# Mutations in an antibody Fv against a TACK group DNA-binding protein

Target sequence: MPGYWRREALRWLEDPEEDLSVAEDLLRLGHYAASCFHSQQAAKKAVKAALYDREVEARGHSIQELLSLLARVAGVDVGGLGDDARLLDRHYAPTRYPNLHPGVPLPAHKLYGRGDAEACLRAARNVLSFVRGLLRP

Starting Fv: VH: QVQLQESGGGLVNLGGSMTLSCVASGFTFGDYIMSWVRQTPEKTLELVAAILLFLDPTYYPDTLKGRVTISRDNAKKTLYLQMSSLNFEDTALYYCARGLGKSRIMAYWGQGTTVTVSS VL: DIELTQSPPSLPVSLGDQVSISCRSSQSLVLSPDLSALHWYLQKPGQSPKLVIYKGSNRASGVPDRFSGSGSGTDFTLKISRVAAEDLGLYFCSQSKQLPDTFGSGTKLEIK

Structure prediction before any mutation:
């Protein structure tokens, strides 16, 4: 039977697939900033799953921080994901600081196009693919 | 304890308008995908509207676009469904639903509010 | 829209029976090799739907282990071993792979 940590790792990995499905829908619907947000959430949860698989509780809320911790814990090189993590971290929680008024678009919305959302999805898929290769059978 | 309570249903004339409300408790409102789903007299379940995470993106099925609006008021912990140009096919029991975690999987449902469209 | 075809529409049973309900999707619901965006609900008479199985085979909180979900891709099955009185009602499959979320037409589980 899988132990606590393995079960937690699998649970965290289930959530990233849901976030990617939502991000794909939002891209199709033209909600590019929201698509990037969900792509970022998917990648973050995937890295947390890999940390739980190694019996480490994830600390921090940026993908860069979580990948740095994973590199130390698992003894792996995460340098190939550096650009992906940096891109996705730009889209972390813009609602935390931007002025969100009903009917007034965020300034960040003006910077999001279809290409940005597609890049975020690709980055999230790269992180997910890497993590799946690290999960122990 | 997640709790969802719908209200605002009743009898409405063909072509009329109404607003349904869903008051929520037991969770951080606004952190979850929420939906309106209706059940026809034939017991068929249909998505009516969804409000997703991050800046509240909305979705409407093509057959309902232009006559329904989903919104939420975080201060009142209330989800709304505005419907207009009501027709006989809108007669149904309307449920408010909340996602399982951050997903669209509808894990929590209210008890429903009935809308009856008459001529 | 993704269509879900549910069978049978009615399933008369005796308490203690093992039963299976089928749901077929018009498109693949695969999320990952071990997960599909297919869920099962039970609506007991006079009640709202309750989640029973999510993502193909995961039991929702409080659901007894006599409920199991299986299948992949487009073909899914809900099994109930040893049907109990509290299991009677209307079962729906549902998909969350693609908006709009859609539901099967239902299977009524009822006493012979």
């Amino acid at each position: 039977m899988p132990g606590y940590w393995r079960r937690e790792a699998l649970r965290w990995l289930e959530d990233p697939e849901e976030d990617l499905s939502v991000a794909e829908d939002l891209l199709r619907l033209g909600h590019y900033a929201a698509s990037c947000f969900h792509s970022q959430q998917a990648a973050k949860k995937a890295v947390k799953a890999a940390l739980y698989d190694r019996e480490v509780e994830a600390r921090g809320h940026s993908i860069q921080e979580l990948l740095s911790l994973l590199a130390r814990v698992a003894g792996v090189d995460v340098g190939g994901l550096g650009d992906d993590a940096r891109l996705l971290d730009r889209h972390y929680a813009p609602t935390r600081y931007p002025n969100l008024h009903p009917g007034v678009p965020l300034p960040a919305h003006k910077l999001y196009g279809r290409g940005d959302a597609e890049a975020c999805l690709r980055a999230a898929r790269n992180v997910l693919s890497f993590v799946r290769g690290l999960l122990r059978p | 304890q997640v709790q969802l309570q719908e209200s605002g249903g009743g009898l409405v004339n063909l072509g009329g308008s109404m607003t349904l409300s869903c008051v929520a408790s037991g969770f951080t409102f606004g952190d979850y995908i929420m939906s309106w789903v209706r059940q026809t007299p034939e017991k068929t379940l249909e998505l009516v509207a969804a409000i997703l995470l991050f800046l509240d993106p909305t979705y409407y099925p093509d057959t309902l676009k232009g006559r329904v609006t989903i919104s939420r008021d975080n201060a009142k912990k209330t989800l709304y469904l505005q419907m207009s140009s009501l027709n006989f096919e809108d007669t149904a029991l309307y449920y408010c639903a909340r996602g399982l975690g951050k997903s669209r999987i509808m894990a929590y449902w209210g008890q429903g509010t009935t809308v009856t469209v008459s001529s | 829209d993704i269509e879900l075809t549910q069978s049978p529409p009615s399933l008369p049973v005796s308490l203690g029976d093992q039963v299976s309900i089928s749901c077929r999707s018009s498109q693949s619901l695969v999320l990952s090799p071990d997960l599909s965006a297919l869920h099962w609900y039970l609506q007991k008479p006079g009640q709202s739907p309750k989640l029973v199985i999510y993502k193909g085979s995961n039991r929702a909180s409080g659901v007894p282990d006599r409920f199991s979900g299986s299948g992949s891709g487009t073909d899914f099955t809900l099994k109930i071993s040893r049907v109990a009185a509290e299991d009677l009602g209307l079962y729906f499959c549902s998909q969350s792979k693609q908006l709009p979320d859609t539901f099967g037409s239902g299977t009524k589980l009822e006493i012979k």

The target was a DNA-binding protein from the TACK group of archaea, or possibly one domain of it. Nothing here was made or assayed; all structures and binding effects are computed. Residues are numbered sequentially along each chain, not by an antibody scheme.

In the starting model, VH CDR-H2 lay against a largely hydrophobic target patch including Leu26, Leu29, Ala33, Ala34 and Phe37. VH CDR-H3 and the VL loops faced an acidic stretch containing target Glu14, Glu17, Glu18 and Asp25.

## VH I105T

VH Ile105 in CDR-H3 only grazed target Glu18. With threonine there, predicted binding was essentially unchanged, and the starting design remained the running best. Thr105 made no steady contact, suggesting that this position contributed little.

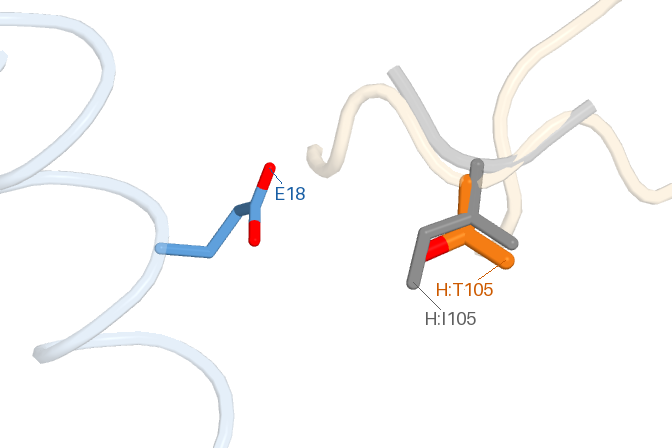
VH I105T near target Glu18, with the old side chain gray, the new one orange and target residues blue. In every panel, a dashed line is a polar contact in that particular model; only those that persist from model to model count as bonds in the text.

## VH F54Y

VH Phe54 in CDR-H2 rested against target Ala33, Ala34, Phe37 and Thr95. The tyrosine mutant was predicted to bind better and became the running best. Tyr54 kept the Ala33, Ala34 and Phe37 contacts and exchanged Thr95 for Ala93. The hydroxylated ring may have fitted the patch better while preserving aromatic packing.

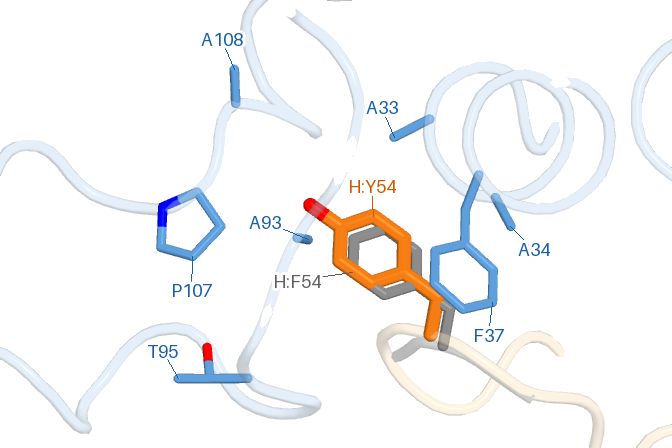
VH F54Y among target Ala33, Ala34, Phe37, Ala93 and Thr95.

## VH Y54H/L55D/P57L

These mutations all lay in CDR-H2. VH Tyr54 covered the patch around target Phe37, and VH Pro57 touched Leu26 and His31. VH Leu55 contacted target Tyr97, Pro98 and His109 and shared a backbone hydrogen bond with Arg96.

Predicted binding was much weaker, and the mutant was dropped. The Fv shifted, leaving His54 on target Ala34, Leu57 on His31 and Asp55 hardly in contact. Lost hydrophobic packing was a likely cause, though no single mutation could be blamed.

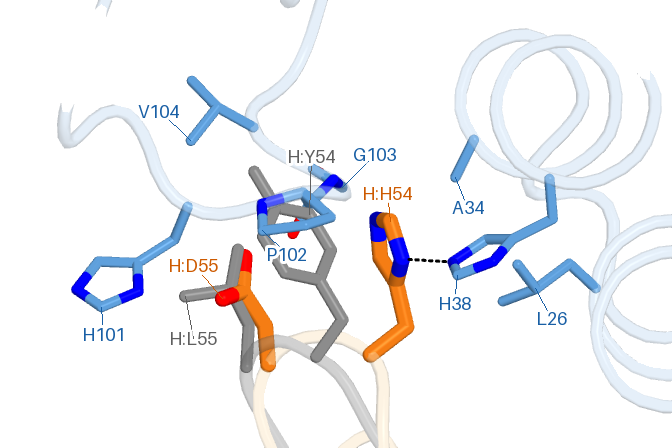
VH Y54H/L55D near target Ala34, His101 and Gly103, with the old binder overlaid on the new pose.

## VL L35R

VL Leu35 in CDR-L1 lay against target Glu14. Arginine left the modelled interaction about as strong as before and was not kept. It formed a salt bridge with Glu14, but VH Leu52 lost target Leu26, and VH Tyr54 traded Ala33 and Ala34 for His38. The lost packing may have offset the new charge pair.

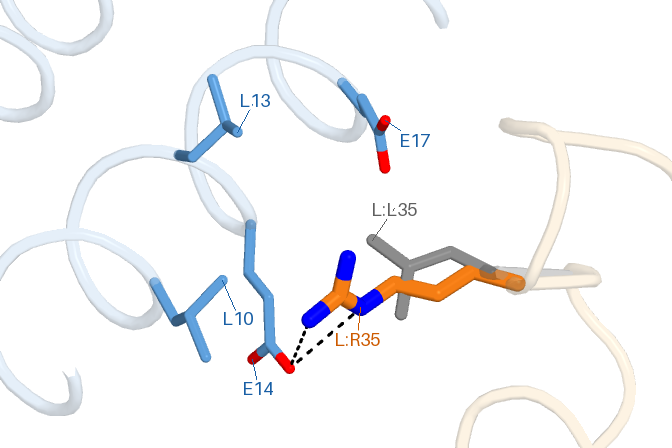
VL L35R beside target Leu13, Glu14 and Glu17.

## VH D31L

VH Asp31 in CDR-H1 made a salt bridge with target Arg96. The calculation strongly disfavored leucine, so aspartate stayed. The mutant could not be placed reliably on the target. Removing the charge pair may have cost this pose an anchor.

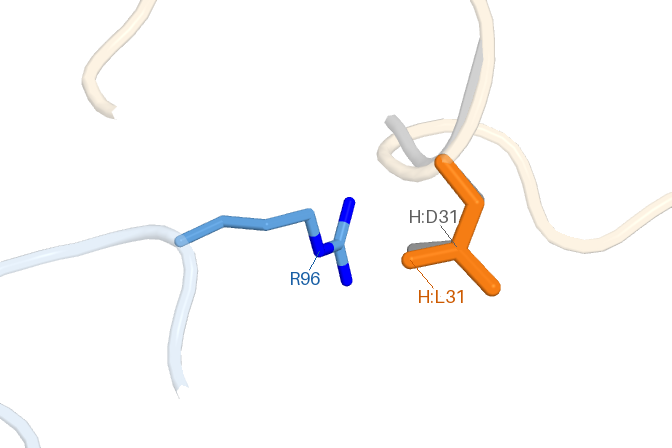
VH D31L overlaid on the earlier design's pose, beside target Arg96.

## VL K97T

VL Lys97 in CDR-L3 made only glancing contact with target Ser21 and Asp25. The threonine mutant was predicted to bind far worse and was discarded. No dependable pose emerged, and the old contacts did not explain so large an effect. Longer-range attraction between lysine and the acidic surface was one possibility.

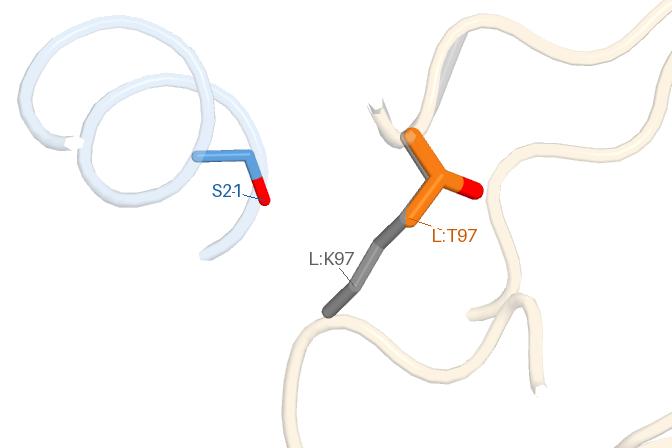
VL K97T overlaid on the earlier design's pose, near target Ser21.

## VH Y59W and VL L35M/Y54N

VH Tyr59 in CDR-H2 touched target Leu29. VL Leu35 contacted target Glu14, which the VL framework residue Tyr54 just brushed. Together the mutations reduced predicted binding, and none was kept.

In a shifted pose, Trp59 still met Leu29, Met35 reached Glu14 and Glu17, and Asn54 had no stable partner. VL Lys55 lost its hydrogen bond to the Glu14 backbone. The individual effects could not be separated.

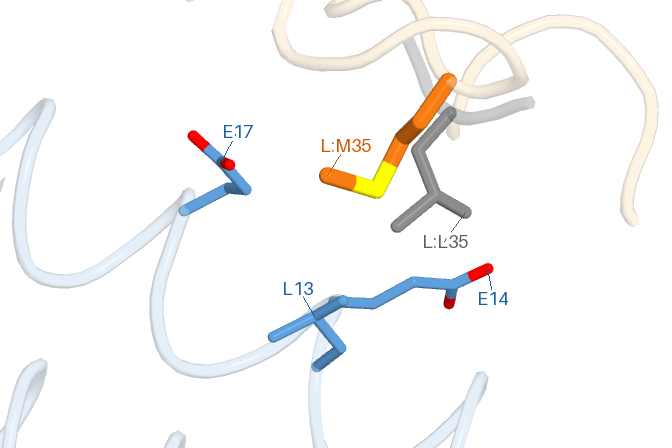
VL L35M beside target Leu13, Glu14 and Glu17.

## VL L31S

VL Leu31 in CDR-L1 leaned on target Glu17. The modelled interaction got weaker with serine, leaving the VH F54Y design as the running best. Ser31 scarcely reached Glu17, probably because it was too short to cover the nonpolar part of the glutamate side chain.

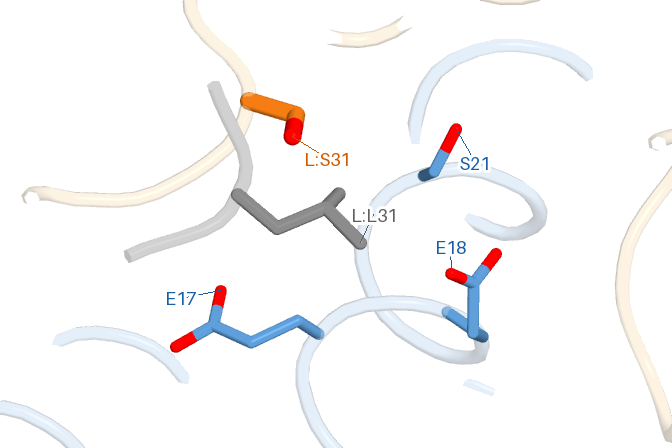
VL L31S near target Glu17, Glu18 and Ser21.

## VL S32N/L35R/Q98R

In CDR-L1, VL Ser32 touched target Glu17 and VL Leu35 touched Glu14. VL Gln98 in CDR-L3 lightly contacted Asp25. Predicted binding improved, and this mutant became the running best.

Asn32 hydrogen-bonded to Glu17, and Arg35 formed a salt bridge, this time with target Asp15. Arg98 lay against target Arg28 despite their like charges. Better polar pairing with the acidic stretch plausibly helped, although this mutant alone could not apportion the gain. The VL Lys55 bond to the Glu14 backbone disappeared here too, so it was apparently dispensable.

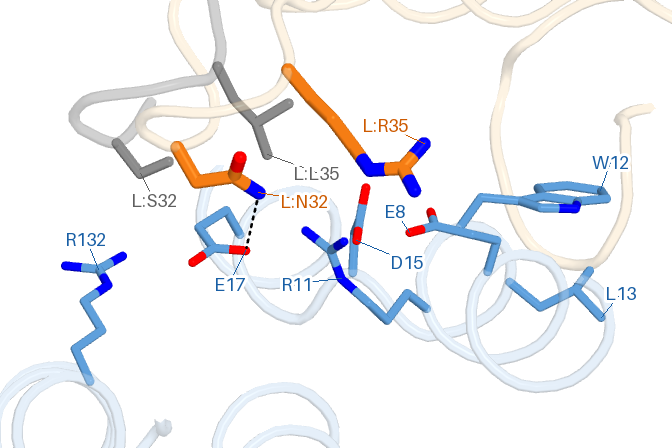
VL S32N/L35R near target Asp15, Glu17 and Arg132.

## VL L31Y

VL Leu31 now contacted both target Glu17 and Glu18. Tyrosine made no appreciable difference to predicted binding, and leucine was retained. Tyr31 covered the same glutamates. Taken with the serine result, this suggested that the position needed bulk more than a particular shape.

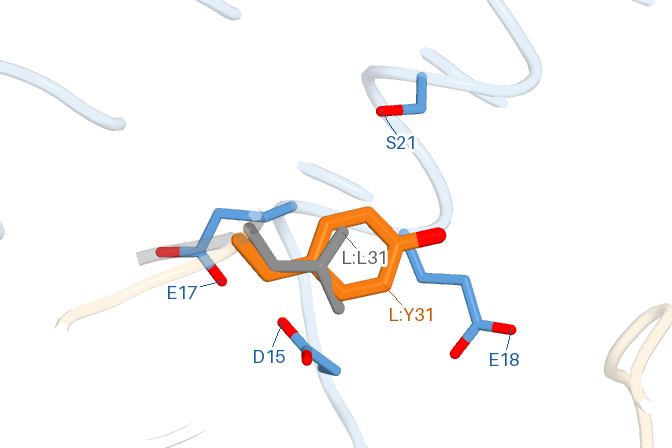
VL L31Y beside target Glu17 and Glu18.

## VH L55E and VL R35N/R98Q

VH Leu55 sat against target Tyr97 and His109, VL Arg35 paired with Asp15, and VL Arg98 adjoined Arg28. The combination was heavily disfavored by the calculation and set aside.

Glu55 hydrogen-bonded to His109 in place of leucine's packing, Asn35 held Asp15 by a hydrogen bond alone, and Gln98 made only faint contacts. Every mutation also made the Fv more negative, which probably suited this acidic site poorly.

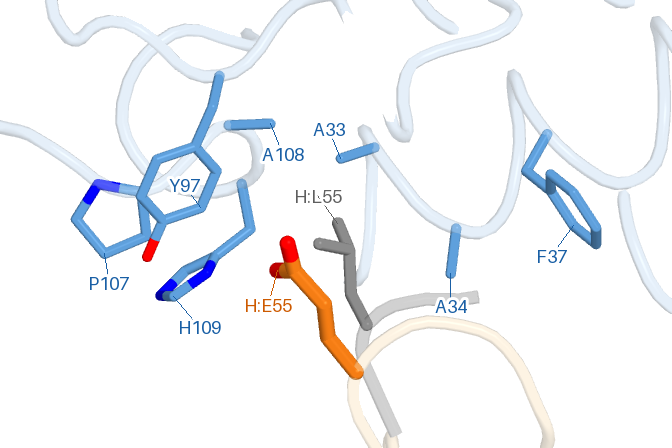
VH L55E among target Phe37, Tyr97 and His109.

## VH P57Y

VH Pro57 nestled against target Leu26, His31 and Ala34. Tyrosine sharply reduced predicted binding and was not carried forward. The mutant had no reliable pose to inspect. The large ring may not have fitted, or CDR-H2 may have depended on proline's rigidity.

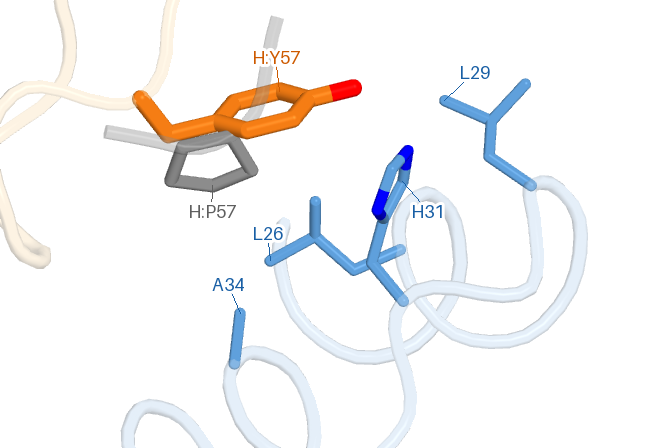
VH P57Y overlaid on the earlier design's pose, near target Leu26, Leu29, His31 and Ala34.

## VH I33T

VH Ile33 in CDR-H1 had no persistent contact with the target. Predicted binding was stronger with threonine, and this mutant became the running best. Thr33 made no steady contact either, and VH Arg104 lost its salt bridge to target Asp25. The contacts did not explain the gain; an indirect effect on neighboring loops was possible.

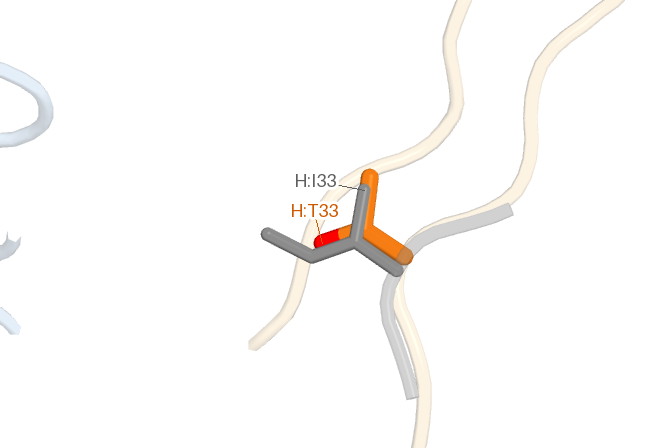
VH I33T, with no target residue close enough to be drawn.

## VL N32S

VL Asn32 hydrogen-bonded to target Asp15 and Glu17 in the running best. Restoring serine weakened the modelled interaction, so asparagine stayed. Ser32 lost those bonds and only skimmed Glu17, suggesting that asparagine's longer reach and amide group mattered.

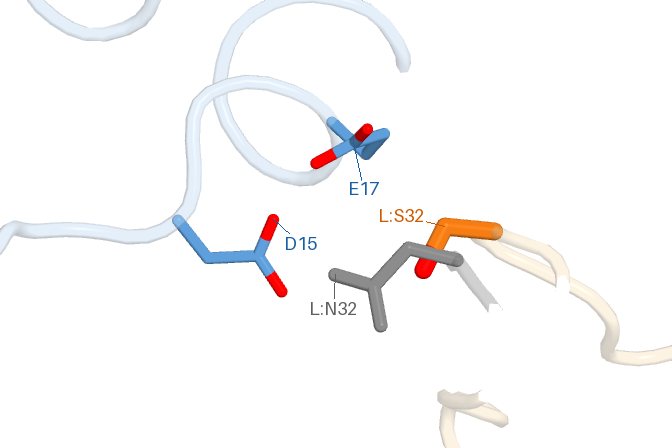
VL N32S beside target Asp15 and Glu17.

## VH L55V

VH Leu55 now lay against target Ala33, Phe37 and His109. The valine mutant was predicted to bind much worse and was dropped. The pose moved, Val55 touched target Tyr97 instead, and hydrogen bonds from the VH Leu53 backbone to His38 and from VH Tyr54 to Gln41 were lost. Hydrophobicity alone seemed insufficient: the shorter, β-branched valine probably could not fill leucine's place.

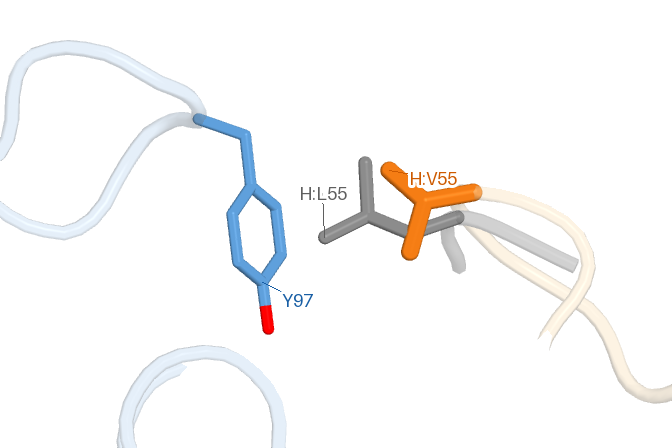
VH L55V near target Tyr97, with the old binder overlaid on the new pose.

## VL R35L

VL Arg35 lay against target Asp15 and formed a salt bridge with it. Predicted binding was weaker on returning to leucine, and arginine was kept. Leu35 found no steady partner, and VL Lys55 also lost its bridge to Asp15. Because L35R had been neutral earlier, arginine's value probably depended on a setting in which it reached Asp15.

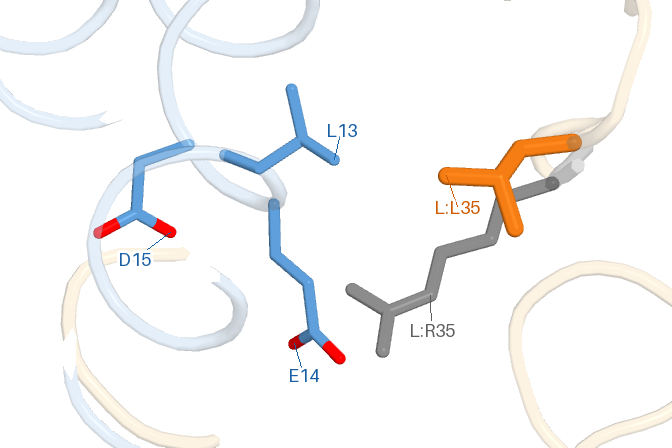
VL R35L near target Leu13, Glu14 and Asp15.

## The final design and what the target favors

The overall best design carried VH I33T/F54Y and VL S32N/L35R/Q98R. It was predicted to bind far better than the starting Fv, with a confidently modelled interface.

Final Fv: VH: QVQLQESGGGLVNLGGSMTLSCVASGFTFGDYTMSWVRQTPEKTLELVAAILLYLDPTYYPDTLKGRVTISRDNAKKTLYLQMSSLNFEDTALYYCARGLGKSRIMAYWGQGTTVTVSS VL: DIELTQSPPSLPVSLGDQVSISCRSSQSLVLNPDRSALHWYLQKPGQSPKLVIYKGSNRASGVPDRFSGSGSGTDFTLKISRVAAEDLGLYFCSQSKRLPDTFGSGTKLEIK

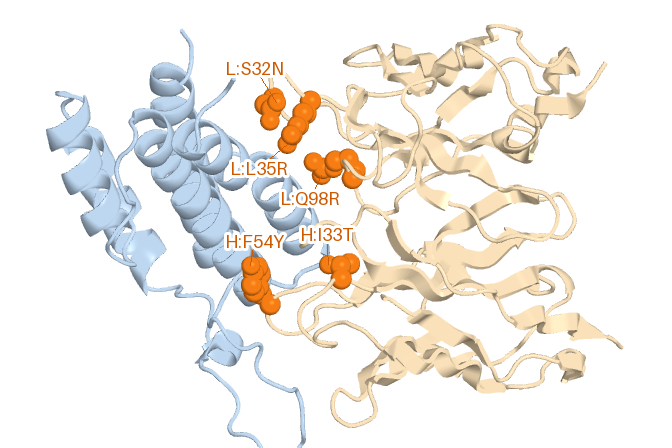
The final complex, with the target pale blue, the binder pale orange and side chains that differ from the start as orange spheres.

On the hydrophobic patch, the predictions favored a closely fitted VH CDR-H2. Tyrosine at VH 54 contacted target Phe37, His38 and Ala93 and hydrogen-bonded to Gln41. Leucine at VH 55 reached Ala33, Phe37 and His109, while proline at VH 57 fitted against Leu26, His31 and Ala34.

Along the acidic stretch, they favored hydrogen-bond donors and positive charge: asparagine at VL 32 for target Asp15 and Glu17, and arginine at VL 35 for Asp15, alongside a bulky residue at VL 31. VL Arg98 paired with target Glu24 and Asp25 in the final model, but its contribution was never isolated. VH Asp31, VH Thr33 and VL Lys97 were each preferred to the alternative tried, although none was a steady contact in that model.

The calculations argued against shortening VH Leu55, putting a large ring at VH 57 or shrinking VL Leu31. They also disfavored the combinations that put an acid at VH 55, and the removal of positive charge from VL 35 or VL 97.